# Redesigning an antibody against a CPXCG motif protein

The target is a CPXCG motif-containing cysteine-rich protein from Pseudomonadota.

Target sequence: MKELTEKSISCPYCGETIEVLIDSTDLDEEYIEDCQVCCKPINFLVSESIDGEITVSVYSEDDAY

Starting antibody Fv, numbered sequentially along each chain: VH: EVQLVESGGGLVQPGGSLRLSCAASGFTFNYGYMHWVRQAPGKGLEWVAEFRYVTGSSYYADSVKGRFTISADTSKNTAYLQMNSLRAEDTAVYYCARGKSNPDRPMYRGPLAYWGQGTLVTVSS VL: DIQMTQSPSSLSASVGDRVTITCRASQSIISLLAWYQQKPGKAPKLLIYSASKLQSGVPSRFSGSRSGTDFTLTISSLQPEDFATYYCQQDFGNLRTFGQGTKVEIK

Predicted starting complex, target first:
């Protein structure tokens, strides 16, 4: 059974707080989900904290490397 | 089993209009993205349009913006491409395609994992 | 908008050859690039997404890599069923764009 973690993030474009689901099997993966409010493409990077907690970084298209 | 079947292609004169349909089965039409991609005879692939089910938003290639409209009817599991002011360079096989998707992540932008077999549109006098 | 420049436009190869196809993006797309295979009269088929991730059911002889804005599809040992046209596509912006394609022909 996949384990899904709900996270609140702030859209880097419009500032709205949105709820997203993070799949723990996506560790170290980059992907795009569009903001449900402003429709702009949010870059996601799933990672693991020192404590083993699944975390997510979000950034705009302008901040991409 | 995911299936996409295009229809509505045919011969049309320049300046004319045509509506393509993409009948879909094997997934739920309330999340993810539907696309139209075309291929002129002997040429490469050209992305045309995208429809986002959750927001109802649509996006278009510059070559068709203002002339084509993508839409969907979720009650009929069908996406559409309305093509107006058709030109000879619009002659192509039109594919509908659905992005790789996950119902738990309805705004996920996936690569084009599912394709129909295409419908030919010929714009000629 | 993002332009995808694909090279070569065609190549001839023998069964067993290592084949390399490249795409260059006109700006950063991070790793959001997909590779497709198309045989004559058929719809395209997804091979690689996110630059290097193998789609389910695709043979492991296909691989993808990224160096900055340059992306590479590699077929480690070409098989008879691999003679086809290959396209890259960026998945980064609101507009998606394909490269112009690379036709892989039997020598």

Nothing here is measured: every structure and every effect on binding is a model's prediction.

## 1. What does light Phe92 to Leu do?

This CDR-L3 phenylalanine rests against the target's Glu61 and Ala64. The substitution is predicted to be neutral, though the complex cannot be placed reliably, so leucine's contacts are unknown. The starting design remains the running best.

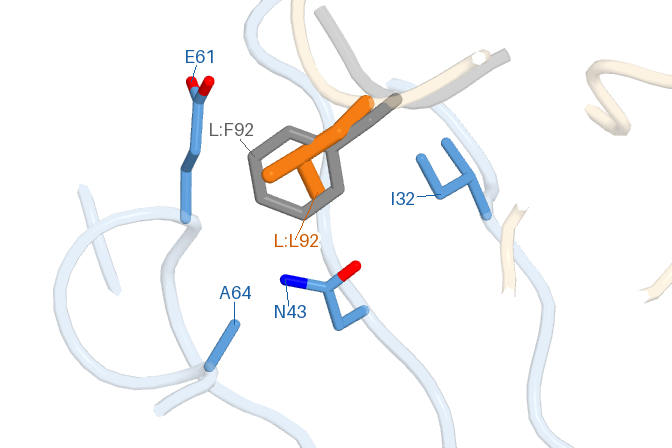
Light Phe92 to Leu near target Glu61 and Ala64, with the old side chain gray, the new orange and the target blue. Dashes in these pictures mark polar contacts in a single prediction; the discussion ignores those that don't recur across predictions.

## 2. How does light Ile30 to Gly fare?

In CDR-L1, the isoleucine packs against target Glu30 and Ala64. The glycine design is predicted to bind better and becomes the running best. Glycine only grazes the target, but light Ser28 now reaches target Ala64 and the Tyr65 backbone, and light Leu32 meets target Tyr31. Removing bulk may let the loop settle closer.

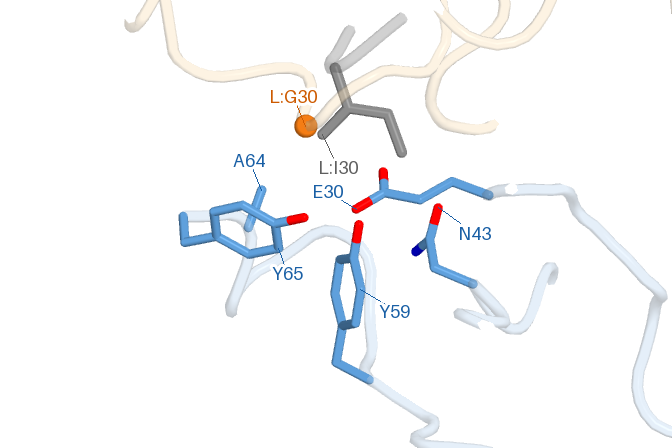
Light Ile30 to Gly near target Glu30, Tyr59, Ala64 and Tyr65.

## 3. What about heavy Arg105 to Tyr?

This CDR-H3 arginine forms salt bridges with target Asp26 and Glu33, and both packs and hydrogen-bonds with target Tyr31. Tyrosine is predicted to weaken binding sharply and is dropped. No dependable pose emerges, probably because a neutral ring cannot replace a charge shared between two acids.

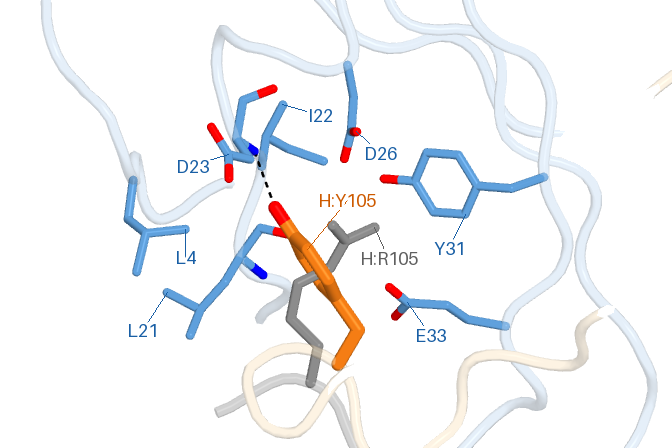
Heavy Arg105 to Tyr near target Asp26, Tyr31 and Glu33.

## 4. What comes of light Ser28 to Ala?

The serine touches target Ala64 and Tyr65 and hydrogen-bonds to the latter's backbone. Alanine is superior by the score and joins the running best. It keeps the packing without the hydrogen bond, suggesting that a small nonpolar group is enough here.

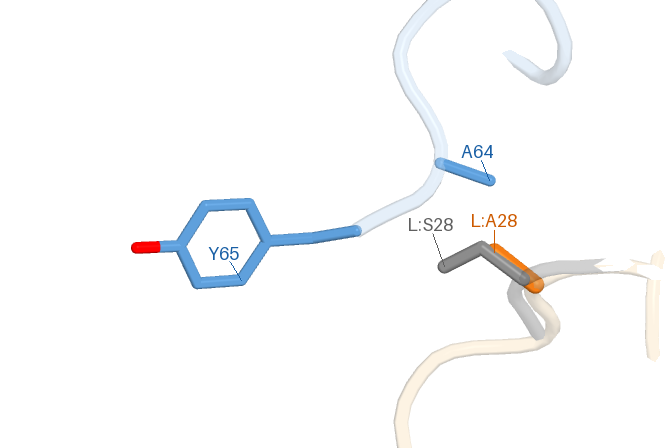
Light Ser28 to Ala beside target Ala64 and Tyr65.

## 5. How does light Ser50 to Arg compare?

This CDR-L2 serine lies against target Glu29 and hydrogen-bonds to the target's Glu30 backbone. The design is predicted to bind worse and is set aside. Arginine keeps that bond, but the pose shifts: heavy Tyr108 loses target Tyr31 and Glu33, while heavy Asp104 gains a salt bridge to target Lys2. The long side chain may fit poorly despite the nearby acids.

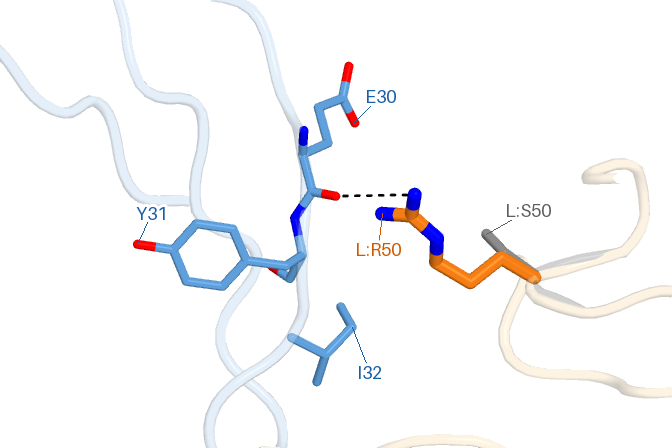
Light Ser50 to Arg near target Glu30, Tyr31 and Ile32, with the old binder laid onto the new pose.

## 6. What if heavy Tyr33 to Pro, light Gly30 to Glu and light Ser31 to Lys combine?

The CDR-H1 tyrosine hydrogen-bonds to target Asp34, the glycine skims target Glu30, and the serine binds that glutamate through its own backbone. The trio is predicted to be strongly deleterious and is discarded. It yields no trustworthy pose. Glutamate might crowd the loop and repel target Glu30, but no substitution is isolated.

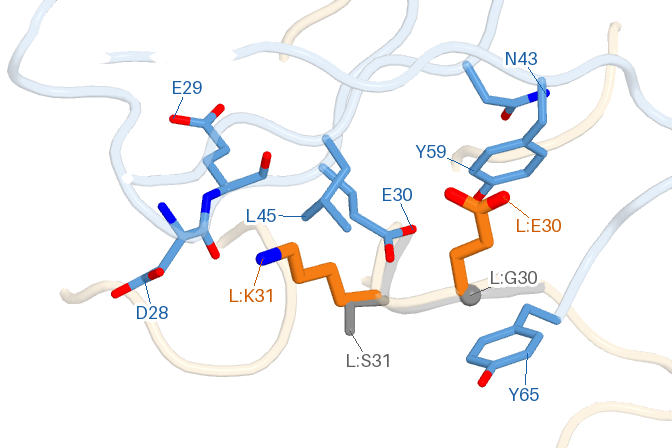
Light Gly30 to Glu and Ser31 to Lys near target Asp28, Glu29 and Glu30, with the variant laid onto the earlier pose.

## 7. And light Ser31 to Ala, Ser50 to Asn and Asn94 to Leu?

The serines touch target Glu30 and Glu29 respectively, and the asparagine leans on target Pro41. This design is inferior by the score and goes no further. The hydrogen bonds to target Glu30 survive, and light Leu94 adds one to target Glu61. However, both serines' packing disappears, as does light Tyr49's with target Glu29, which may outweigh the gain.

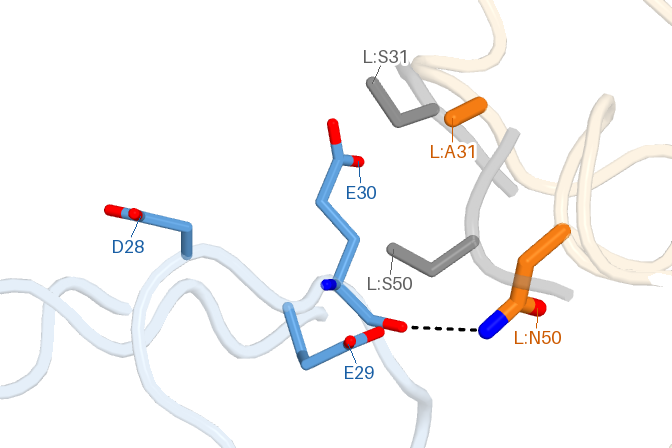
Light Ser50 to Asn and Ser31 to Ala near target Asp28, Glu29 and Glu30.

## 8. What does heavy Asp104 to Phe do?

This CDR-H3 aspartate sits against target Leu4. Phenylalanine is predicted to be neutral and is not kept. The ring reaches target Leu21 too, so extra hydrophobic contact here apparently earns little.

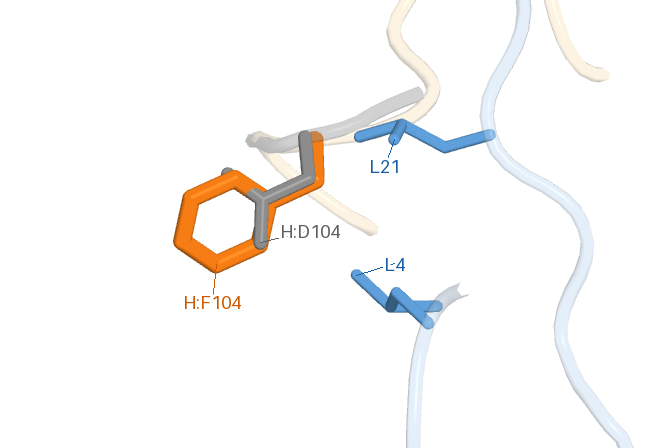
Heavy Asp104 to Phe beside target Leu4 and Leu21.

## 9. How does heavy Tyr33 to Pro fare alone?

The tyrosine hydrogen-bonds to target Asp34. Predicted binding is about the same with proline, and the running best stands. Proline makes no lasting contact, so the bond seems dispensable. This points toward the light substitutions as the trouble in design 6.

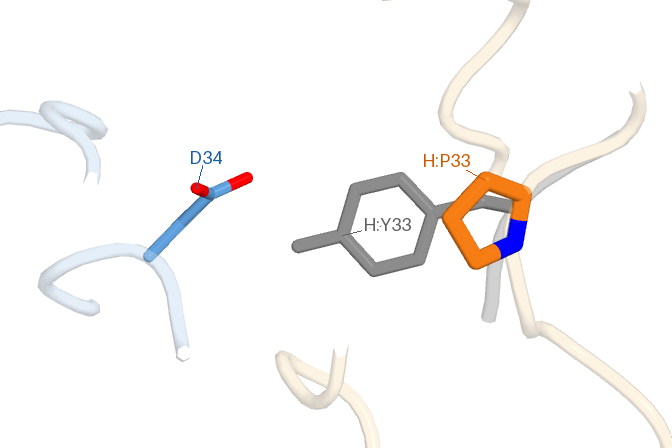
Heavy Tyr33 to Pro near target Asp34.

## 10. What about heavy Tyr33 to Asp, heavy Asp104 to Asn and light Asn94 to Asp?

The original residues touch target Asp34, Leu4 and Pro41, respectively. The combination is level by the score and is not adopted. Heavy Asn104 keeps target Leu4, while neither new aspartate holds a contact, suggesting that the lost interactions contribute little.

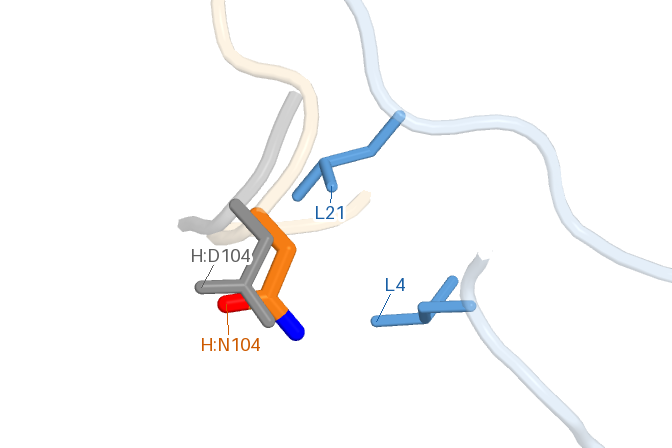
Heavy Asp104 to Asn near target Leu4 and Leu21.

## 11. What does light Phe92 to Leu do now?

The phenylalanine still packs on target Glu61 and Ala64, but CDR-L1 now carries light Ala28 and Gly30. Leucine is predicted to strengthen binding and is carried forward. It keeps both contacts, while light Ala28 loses target Ala64. The contacts don't explain the gain, though the contrast with design 1 suggests that the neighboring loop matters.

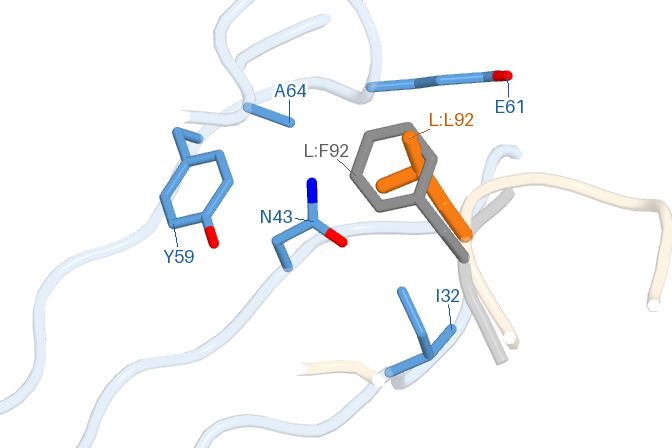
Light Phe92 to Leu near target Tyr59, Glu61 and Ala64.

## 12. Does heavy Ser58 to Thr change anything?

This CDR-H2 serine has no stable target contact. The substitution is predicted to be neutral, so serine stays. Threonine also stays clear of the target, which probably explains the indifference.

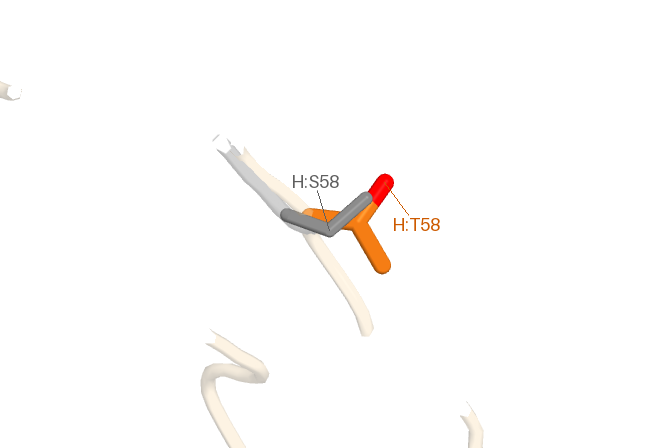
Heavy Ser58 to Thr, with no target residue close enough to draw.

## 13. What comes of heavy Ala113 to Glu, light Ser31 to Lys and light Asp91 to Arg?

The CDR-H3 alanine is off the interface, the serine's backbone bonds to target Glu30, and the CDR-L3 aspartate brushes target Ile32. The design is predicted to bind better, and all three enter the running best.

Light Lys31 keeps the backbone bond, packs on target Glu30 and hydrogen-bonds to the target's Asp28 backbone. The other two add no direct contact, but heavy Arg109 gains a salt bridge to target Asp34 and heavy Met107 meets target Gln36. Added positive charge plausibly suits this acidic surface, though the credit cannot be divided. Lysine's presence here also makes light Glu30 the likelier problem in design 6.

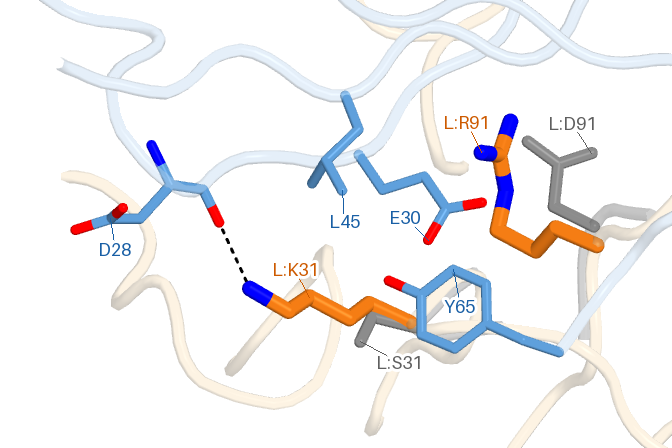
Light Ser31 to Lys and Asp91 to Arg, with target Asp28 and Glu30.

## 14. And heavy Tyr33 to Phe, Asn102 to His and Arg105 to Phe?

The tyrosine bonds to target Asp34 and the asparagine has no regular partner. The arginine bridges target Asp26 and Glu33 and touches target Leu21 and Tyr31. This design is predicted to bind far worse and is dropped. Its pose is unresolved, and by analogy with design 3, losing the arginine is the likeliest cause.

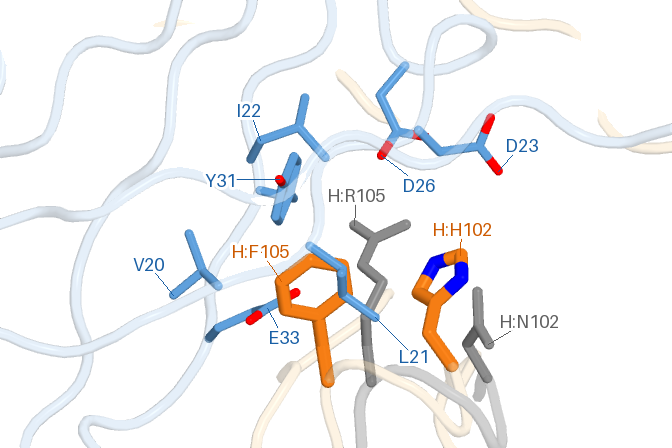
Heavy Arg105 to Phe and Asn102 to His near target Asp26, Tyr31 and Glu33, with the variant laid onto the earlier pose.

## 15. How does light Leu92 to Phe compare?

The leucine contacts target Glu61 and Ala64. Restoring phenylalanine is predicted to be deleterious, so leucine stays. The ring keeps both partners, light Ala28 regains target Ala64, and heavy Asp104 pairs with target Lys2. Those gains don't account for the result, which agrees with design 11.

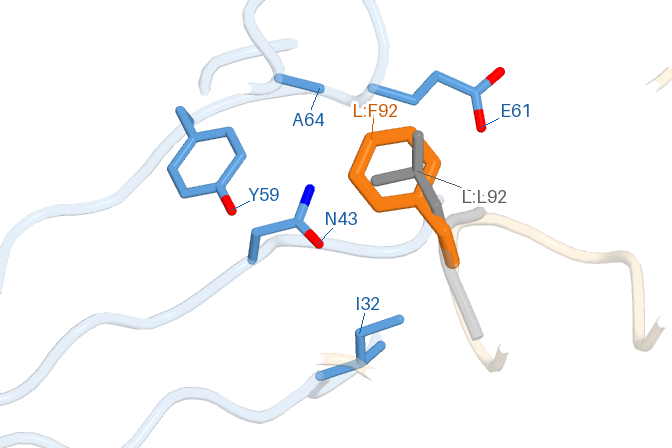
Light Leu92 to Phe near target Tyr59, Glu61 and Ala64.

## 16. What if heavy Tyr33 to Pro accompanies heavy Ser57 to Asn?

The tyrosine hydrogen-bonds to target Asp34, while the CDR-H2 serine has no settled contact. The pair is predicted to be beneficial and is kept. Proline loses the bond, asparagine just grazes target Cys39, and light Gly30 gives up a backbone bond to target Tyr65, so the contacts offer no clear reason. Proline was neutral in an earlier background, but asparagine is never tried alone.

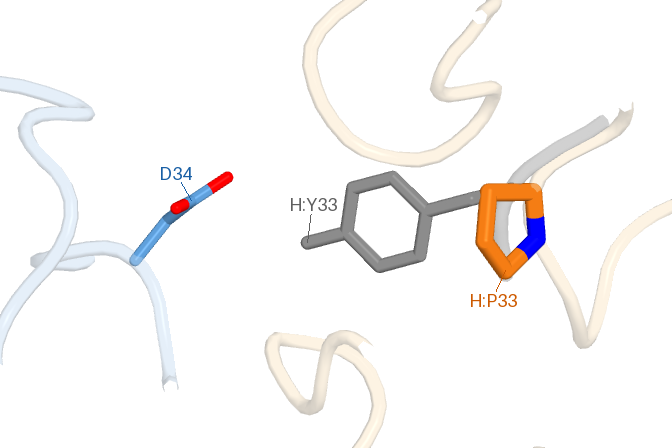
Heavy Tyr33 to Pro near target Asp34.

## The overall best

Design 16 is predicted to bind far better than the start, with a confidently modelled interface. It carries heavy Pro33, Asn57 and Glu113, and light Ala28, Gly30, Lys31, Arg91 and Leu92.

Final sequence: VH: EVQLVESGGGLVQPGGSLRLSCAASGFTFNYGPMHWVRQAPGKGLEWVAEFRYVTGNSYYADSVKGRFTISADTSKNTAYLQMNSLRAEDTAVYYCARGKSNPDRPMYRGPLEYWGQGTLVTVSS VL: DIQMTQSPSSLSASVGDRVTITCRASQAIGKLLAWYQQKPGKAPKLLIYSASKLQSGVPSRFSGSRSGTDFTLTISSLQPEDFATYYCQQRLGNLRTFGQGTKVEIK

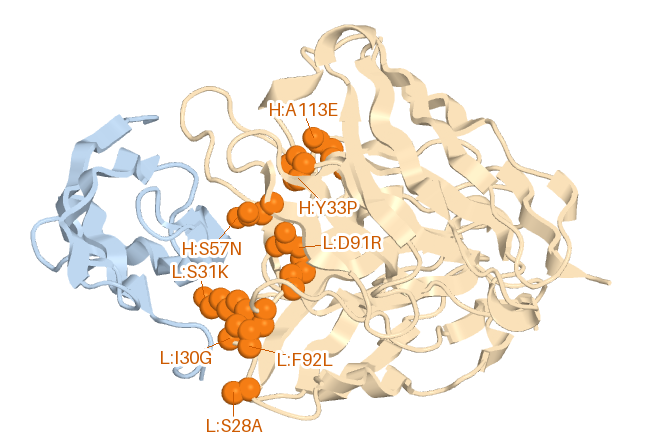
The final complex, target pale blue and binder pale orange, with changed side chains as orange spheres.

## What this target wants

The predictions favor positive charge aimed at the target's acids: heavy Arg105 at Asp26 and Glu33, and heavy Arg52 and Arg109 at Asp34. Heavy Met107 and Arg109 also pair backbone to backbone with the target strand at Asp34 and Ile32, while heavy Tyr108 and light Leu32 supply hydrophobic packing on target Tyr31.

On the light chain, they favor small residues at 28 and 30 near target Tyr65 and, with those in place, leucine at 92 against target Glu61 and Ala64. Beside target Glu29 and Glu30, compact light Ser50 is preferred, and light Lys31 fits as part of a combination.

Heavy 33 and 104 appear tolerant. The predictions argue against aromatic replacements for heavy Arg105, arginine at light 50 and, less certainly, glutamate at light 30.